The surface this nanobody covered on its target, a type II toxin-antitoxin PemK/MazF family toxin from the Rhizobium/Agrobacterium group, combined a largely hydrophobic patch of loops and strands with a polar, positively charged stretch beside it. All structures and binding effects described here were computed rather than measured, and however plausible, they remain predictions.

Target sequence: MAITFSPKRGAILMCDFDMSFVEPEMRKKRQVAVISIASNNHRHGAMPGTCTIIPFSTVEPKTIDPDDIFFPLGSYWSLTVPCWARCKLITTVSHARLDLVLRNGKRHPSEFLRSEHMDEIAKGINYSLGF

Starting nanobody: QVQLVESGGGLVQTGGSLRLSCAASGRIDDSWWMGWFRQAPGKEREFVSSIRWKDDRTFYANSVKGRFTISRDNAKNTVYLQMNSLKAEDTAVYYCAAVDMSDGTDGIDDVYIYWGQGTQVTVSS

The predicted pose of the binder on its target:
């Protein structure tokens, strides 16, 4: 069930990428981090808005570059296994693709990335985009 | 399939030490991570420590850094948690966890986590 609130920067949410994709675009439901600022995350009344996210992946990159941010086992409750934030896969999605993280069929309040991880992601985005 | 069996829990006084063991029944190799989580009554299960089998890189929750040490014995497929300078706040059921990162799925929720049955650690003053 999609979120009905404006997501905040740093939130870890579930994103459904299976809704209308073209290969080799990202697939499946997976955790993402919201990286856009509040003014770009708002809803349009009762209608969904958009936000910009970075996905997490469990697949180790063949070459680990500065835009591959590693999260070891235990980094966050929402990230139950080792994974990478893949900054090169930065994308803007509808709130309609987003949900809270589920455990045992129950939705849990969003965790938020700590400032040190947000800083690493910012550097990774700059690297990916050539800034 | 892997089964995990914890041992070494018990009652200990504040300032004391315990060593937990977790033996895995099955092959643990370079694609695997093992670690320790704990759960106190009325609280969410929380991360304690982890080790990557490939290169022995270790990670610790801030609350245990400097007091706890994770290690492994590759020949026995066993991970250990040496707990020193124990505090009342360390009282919890400690769970061993293992993850095989070679399964080819890239979604976090698609990766299976193996859990042990837990071992009780009680720190009294």
């Amino acid at each position: 069930m999609a979120i009905t609130f404006s997501p905040k920067r740093g939130a870890i949410l579930m994103c459904d990428f299976d809704m209308s994709f073209v290969e080799p675009e990202m697939r499946k439901k997976r955790q993402v981090a919201v990286i856009s600022i509040a003014s770009n995350n708002h809803r349009h009344g009762a209608m969904p808005g958009t936000c910009t996210i970075i996905p997490f992946s469990t697949v180790e990159p063949k070459t680990i570059d500065p835009d591959d941010i590693f999260f070891p086992l235990g980094s966050y409750w929402s990230l139950t296994v080792p994974c990478w934030a893949r900054c090169k896969l930065i994308t803007t999605v509808s709130h309609a693709r987003l949900d809270l993280v589920l455990r045992n069929g129950k939705r849990h309040p969003s965790e938020f990335l700590r400032s040190e991880h947000m800083d690493e992601i910012a550097k990774g985005i700059n690297y990916s985009l050539g800034f | 399939q892997v089964q995990l069996v914890e041992s070494g829990g018990g009652l200990v006084q504040t300032g004391g030490s315990l060593r937990l063991s977790c033996a895995a029944s099955g092959r643990i190799d370079d694609s695997w991570w093992m670690g320790w989580f704990r759960q106190a009554p009325g609280k969410e299960r929380e991360f304690v420590s982890s080790i990557r089998w490939k290169d022995d890189r270790t990670f610790y929750a801030n609350s245990v850094k400097g007091r706890f040490t994770i290690s492994r014995d590759n020949a026995k497929n066993t991970v250990y948690l040496q707990m020193n300078s124990l505090k009342a706040e360390d009282t919890a059921v400690y769970y061993c966890a293992a993850v095989d990162m070679s399964d080819g799925t890239d979604g976090i929720d698609d990766v299976y986590i193996y859990w042990g049955q837990g071992t009780q650690v009680t720190v009294s003053s």

Numbering runs sequentially along each chain, without an antibody scheme. At the start, binder Trp33, Phe47, Ser50 and Phe59 gathered around the target loop from Pro72 to Gly74. CDR3 laid hydrophobic side chains over target Thr58 and Val81 and offered acidic ones to target Lys28, Arg30 and Gln31. Each variant was made from the best design up to that point, called the template.

Relative to the starting template, R52Y in CDR2 and V111I in CDR3 made the predicted interaction weaker. Binder Arg52 had only grazed target Phe70, and the tyrosine just brushed target Glu60 instead. Binder Ile111 lay against target Thr58 and Val81, as the valine had. These small differences did not explain the decline, and neither mutation was kept.

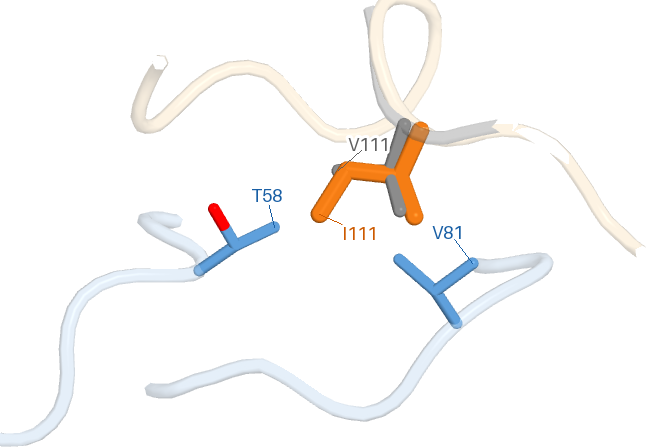
V111I is shown with the old side chain in gray, the new one in orange, and target Thr58 and Val81 in blue. The close-ups each come from a single predicted structure, whose polar contacts are dashed; the text goes by what most predictions agree on, which may be fewer bonds.

F59L in CDR2 and D109T in CDR3, applied to the same template, yielded a far looser binder in the prediction. Binder Phe59 had rested on target Pro72, and binder Asp109 had hydrogen-bonded to target Gln31. The variant could not be placed reliably, so its contacts were unknown. Aromatic rings stack well on proline and carboxylates readily accept hydrogen bonds from amides, so either loss may have mattered.

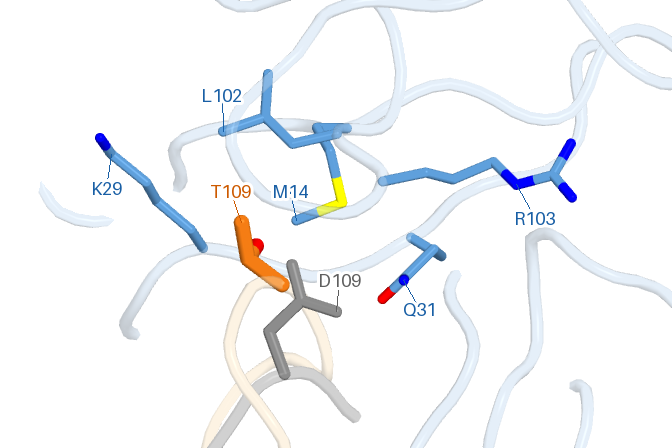
D109T is shown with target Met14, Lys29, Gln31, Leu102 and Arg103.

Due to D110E and I113V, both in CDR3, the modelled interaction was reinforced. Binder Glu110 kept the salt bridge to target Lys28 and also packed against it, plausibly through its extra methylene. Binder Val113 only skimmed target Val81, whereas the isoleucine had covered both Thr80 and Val81. Nearby, the backbones of binder Asp106 and Gly107 gained hydrogen bonds to target Lys28 and Thr58, respectively. Neither mutation could be credited alone, and both entered the template.

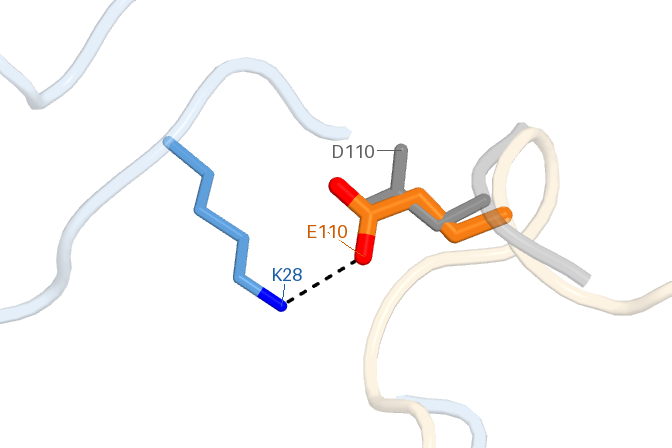
D110E is shown beside target Lys28.

Compared with this new template, W33F and G35L in CDR1 were predicted to make binding far weaker. The indole of binder Trp33 had spanned target Phe70, Pro72, Leu73 and Pro82, while binder Gly35 scarcely reached Leu73. No dependable complex emerged. A smaller ring would probably cover less of that patch, and a leucine might crowd the space that glycine had left open.

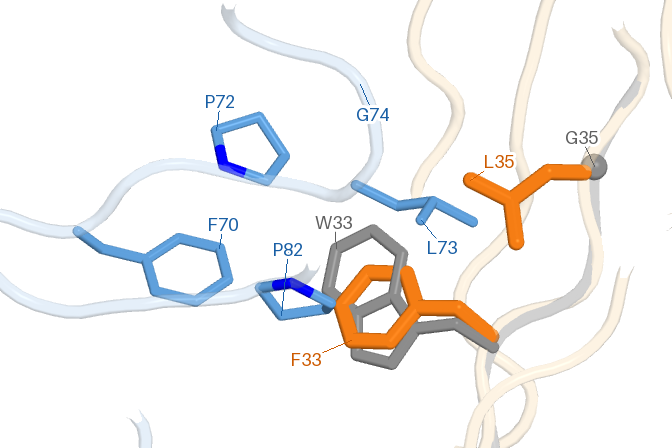
W33F and G35L are shown with target Phe70, Pro72, Leu73, Gly74 and Pro82.

Introducing F59K in CDR2 and I108L in CDR3 gave a nanobody expected to bind much more loosely. Binder Ile108 had nestled among target Gln31, Thr58, Leu79, Val81 and Cys83, and leucine, although equal in size, branches differently. Lysine replaced the ring on target Pro72 with a flexible, charged chain. With the variant's placement uncertain, either mismatch remained a possible cause.

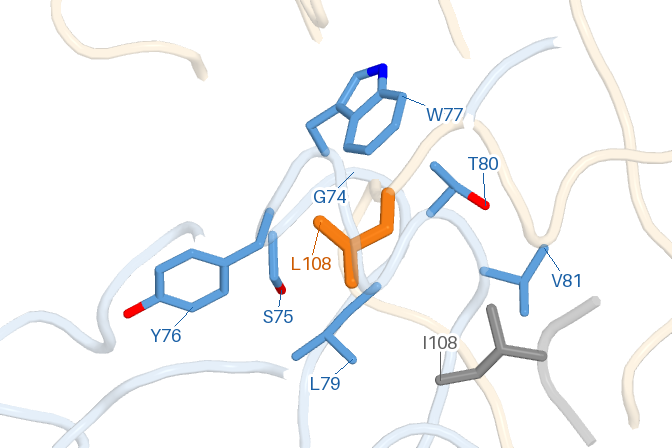
I108L is shown with target residues including Trp77, Leu79, Thr80 and Val81.

With W33M in CDR1 and V111I in CDR3, the computed interaction was severely undermined. The variant found no convincing position on the target. Methionine is hydrophobic but lacks the broad, flat face that binder Trp33 had presented to target Phe70, Pro72, Leu73 and Pro82. That seemed a larger disruption than an extra carbon beside target Thr58 and Val81, though the effects were not separated.

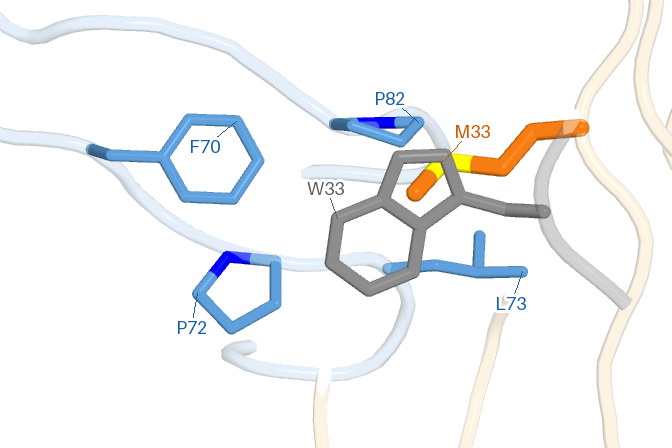
W33M is shown among target Phe70, Pro72, Leu73 and Pro82.

Against the template, the CDR3 mutations D109P and Y112K made predicted binding much weaker. Binder Pro109 lost the hydrogen bond to target Gln31 and only glanced off target Thr58 and Thr80, while binder position 112 had no lasting contact before or after. The nanobody shifted, and its Trp33 came away from target Pro72 and Leu73. Proline's restricted backbone may have reshaped CDR3, as may the loss of the tyrosine.

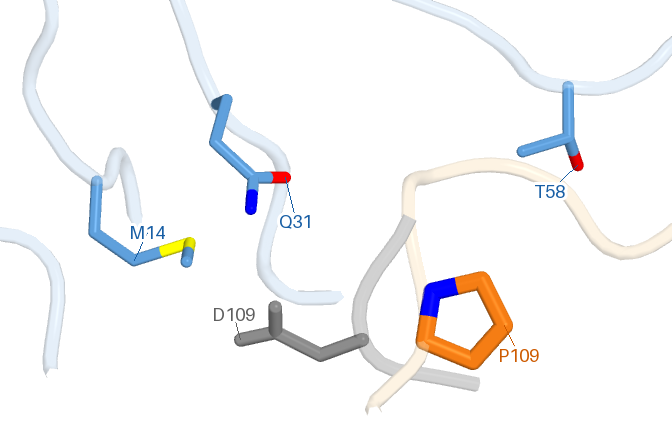
D109P is shown with target Met14, Gln31 and Thr58.

S50M in CDR2 and G104I in CDR3, built into the template, produced a far looser modelled binder. Binder Met50 packed against target Leu73 and Pro82 but gave up serine's hydrogen bond to the Leu73 backbone. Binder Ile104 met target Thr58, where glycine had hardly touched Val59. The nanobody moved, gaining salt bridges to target Glu60 but pulling its Trp33 off target Pro72 and Leu73. The added bulk had probably unseated it.

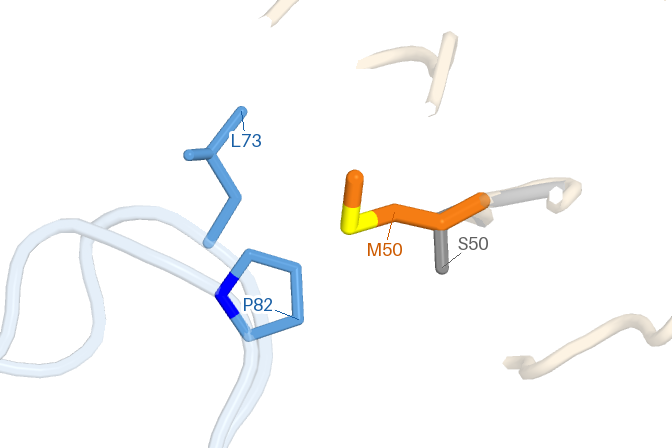
S50M is shown with target Leu73 and Pro82.

Owing to S50D in CDR2 and D109L in CDR3, the predicted interaction was badly undermined. No trustworthy arrangement was obtained, but both original residues had formed hydrogen bonds, binder Ser50 with the backbone of target Leu73 and binder Asp109 with target Gln31. Aspartate would bring a charge against the hydrophobic loop, and a leucine side chain could not bond to the glutamine.

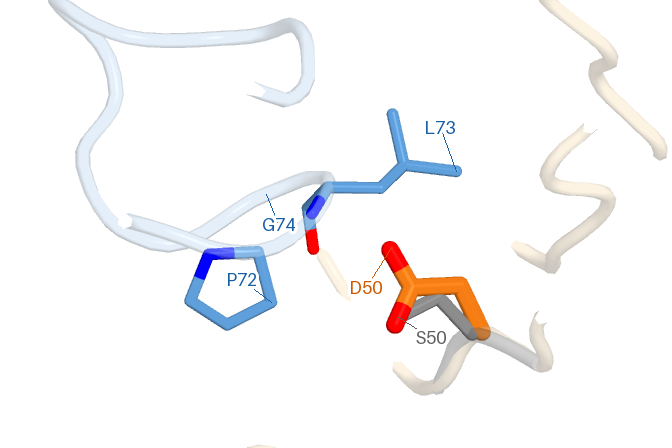
S50D is shown with target Pro72, Leu73 and Gly74.

Relative to the template, D106Q and E110Y in CDR3 weakened the computed interaction. Binder Asp106 had formed a salt bridge with target Arg30, hydrogen-bonded to Lys28, Ser57 and Thr58, and leaned on Val59. Glutamine made only a hydrogen bond from its backbone to target Thr58. Binder Tyr110 still lay along target Lys28, without the salt bridge. This basic stretch appeared to prefer acidic partners.

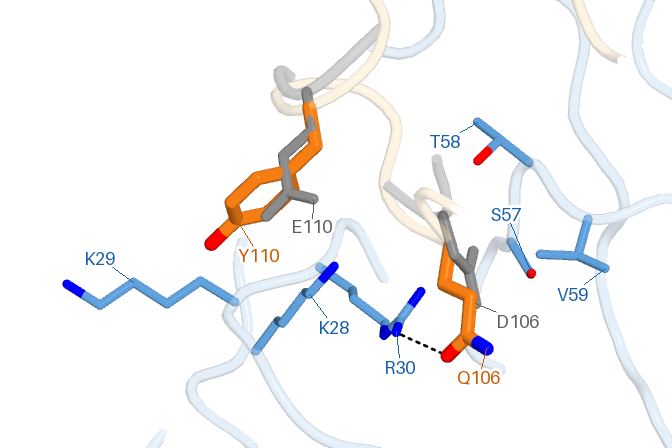
D106Q and E110Y are shown with target residues including Lys28, Arg30, Ser57 and Thr58.

S50D in CDR2, applied together with I108V in CDR3, yielded a binder predicted to be far looser. Its position on the target was unresolved. Valine would fill less of the space that binder Ile108 had occupied by target Leu79, Val81 and Cys83. However, the aspartate, replacing serine beside target Leu73, could have accounted for the drop by itself.

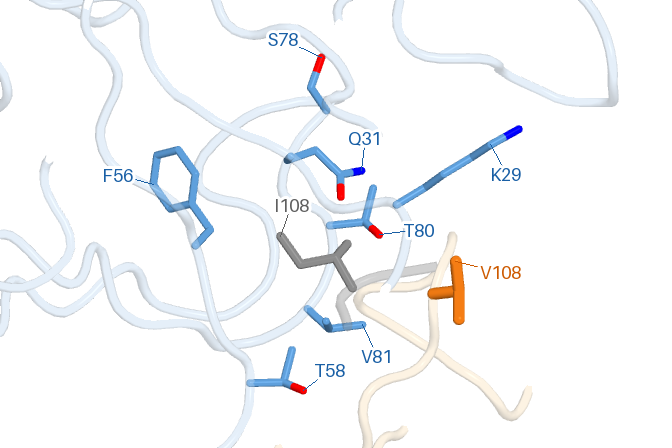
I108V is shown with target residues including Gln31, Phe56, Thr58 and Val81.

Through D29S in CDR1 and G107I in CDR3, the predicted interaction was strengthened. Binder position 29 made no persistent contact in either form. Binder Gly107 had offered a backbone hydrogen bond to target Thr58, whereas isoleucine packed against target Lys28 and Arg30, and the hydrogen bonds of binder Asp106 rearranged. Lysine and arginine have long aliphatic stems, which may explain why a hydrophobic neighbor suited them, although D29S could have contributed indirectly. Both mutations were carried forward.

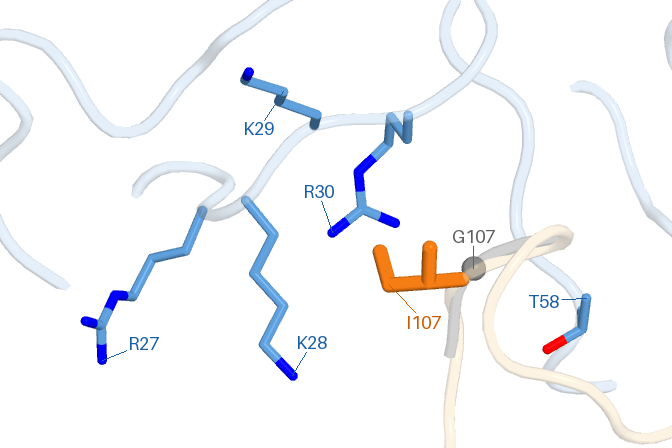
G107I is shown with target Arg27, Lys28, Lys29, Arg30 and Thr58.

Compared with that updated template, R57S in CDR2 and V111I in CDR3 made modelled binding stronger. Binder position 57 had no steady contact either way, and binder Ile111 retained valine's partners, target Thr58 and Val81. Elsewhere, binder Val99 gained packing on target Val81, and the backbone of framework Arg45 gained a hydrogen bond to target Arg103. Since V111I had also appeared in two variants predicted to be weaker, its value probably depended on context, or the gain came from R57S. Both joined the template.

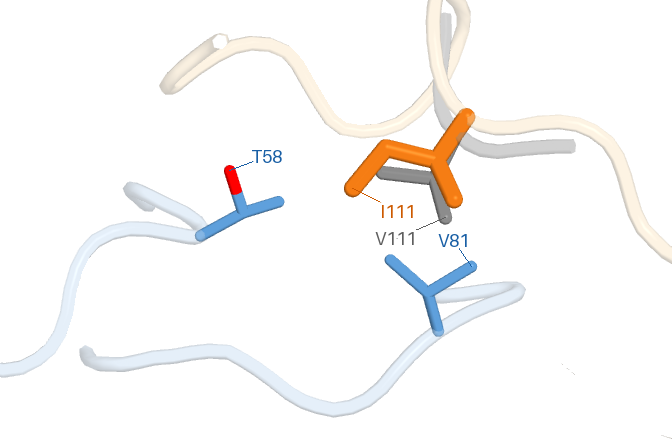
V111I is shown beside target Thr58 and Val81.

Adding R52H in CDR2 and V113I in CDR3 gave a much looser binder by prediction. Binder Arg52 had no stable target contact in the template, and binder Val113 lay only lightly against target Thr80 and Val81. The variant could not be positioned with confidence. The contacts left this unexplained, particularly as the starting design had accommodated isoleucine at 113.

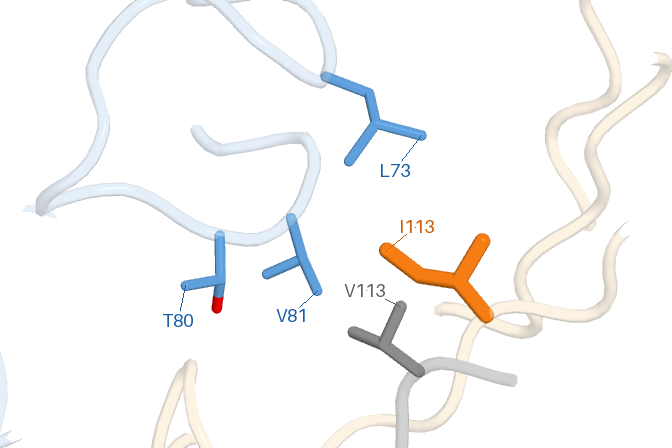
V113I is shown with target Leu73, Thr80 and Val81.

Due to M101L and D106L in CDR3, the expected interaction was greatly undermined. Binder Met101 had stretched across target Thr58, Val81 and Pro82, a surface that branched leucine might follow less well. Leucine at binder position 106 could not reproduce the salt bridge to target Arg30. No reliable structure was available to distinguish these explanations.

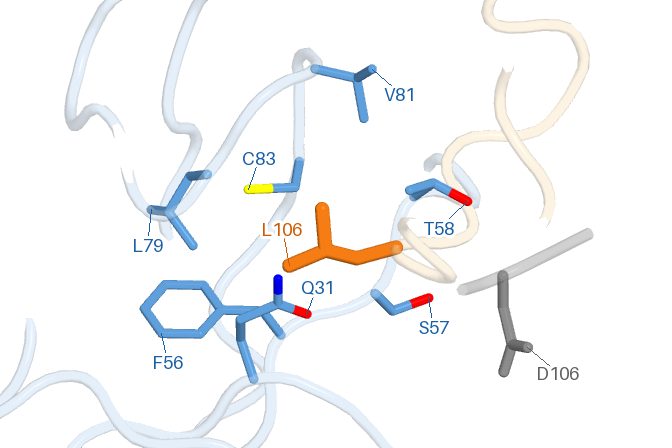
D106L is shown with target residues including Gln31, Phe56, Ser57 and Thr58.

Set against the template, S50V in CDR2 and E110D in CDR3 made computed binding far weaker, and the binding mode became uncertain. Valine lacks the hydroxyl with which binder Ser50 had bonded to the backbone of target Leu73. Aspartate shortened the side chain facing target Lys28, but it had formed that salt bridge in the starting design, making the serine's loss the likelier cause.

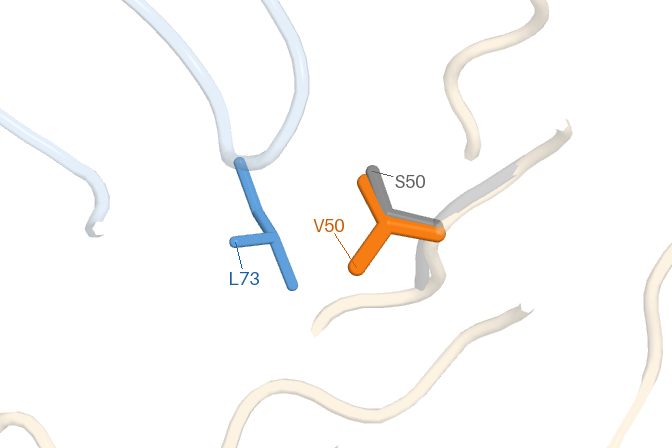
S50V is shown next to target Leu73.

M101A and I107G, applied to the template's CDR3, yielded a far looser predicted binder. Both removed hydrophobic bulk, from binder Met101 over target Thr58, Val81 and Pro82 and from binder Ile107 against target Lys28 and Arg30. The variant had no well-defined placement. Lost packing and a more flexible loop were both reasonable suspects.

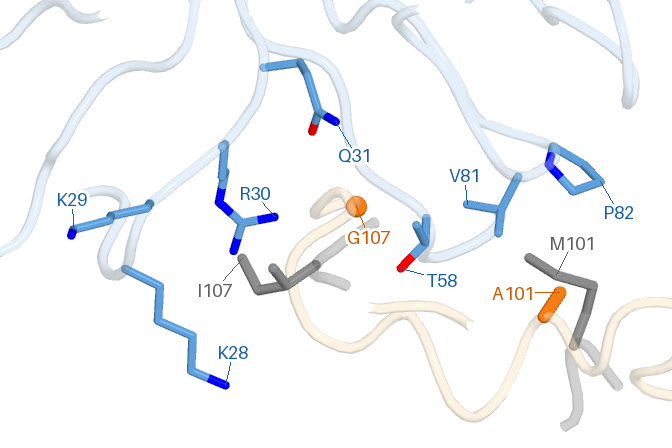
I107G and M101A are shown with target residues including Lys28, Arg30, Thr58, Val81 and Pro82.

With S50D in CDR2 and I108Q in CDR3, the modelled interaction was sharply undermined, and no credible complex resulted. Glutamine would put a polar amide where binder Ile108 had met target Leu79, Val81 and Cys83. Aspartate again replaced the serine bonded to target Leu73, so the cost of the glutamine alone stayed unknown.

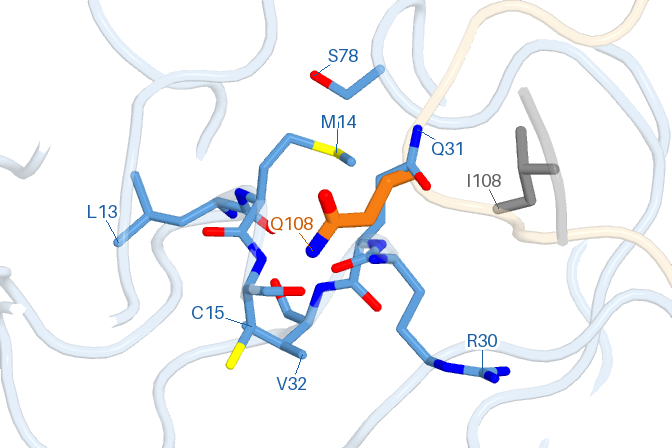
I108Q is shown with target residues including Met14, Arg30, Gln31 and Ser78.

The best design overall carried D29S, R57S, G107I, D110E, V111I and I113V. It was predicted to bind far better than the starting nanobody, with a confidently modelled interface.

Final nanobody: QVQLVESGGGLVQTGGSLRLSCAASGRISDSWWMGWFRQAPGKEREFVSSIRWKDDSTFYANSVKGRFTISRDNAKNTVYLQMNSLKAEDTAVYYCAAVDMSDGTDIIDEIYVYWGQGTQVTVSS

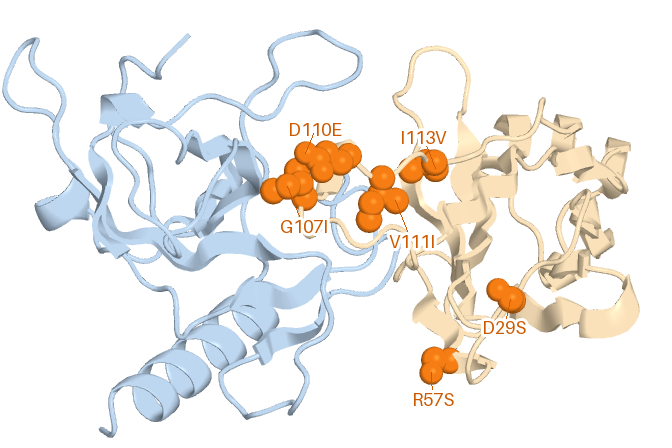
The whole final complex is shown with the target in pale blue, the binder in pale orange, and side chains that differ from the start as orange spheres.

Because mutations always came in pairs, the preferences at single positions were inferences. Around target Pro72 and Leu73, the predictions favored aromatic coverage from binder Trp33 and Phe59, alongside the unchanged Phe47, and a small hydroxyl side chain at binder position 50 to bond with the target backbone. Around target Thr58 and Val81, they favored closely fitting hydrophobic residues, chiefly binder Met101 and Ile108, with valine or isoleucine at 111. Along the basic stretch, they favored binder Asp106 facing target Arg30, binder Asp109 facing target Gln31 and binder Glu110 facing target Lys28, with binder Ile107 against the long basic side chains. Framework Glu44 added a salt bridge to target Arg103.

The changes to avoid, on these predictions, were shrinking or removing the binder's rings at 33 and 59, putting bulk or charge at 50, and replacing the acids at 106, 109 and 110 with neutral residues. Even conservative substitutions at 101 and 108 appeared only in variants with much weaker predicted binding, which suggested that side-chain shape mattered there as well as hydrophobicity.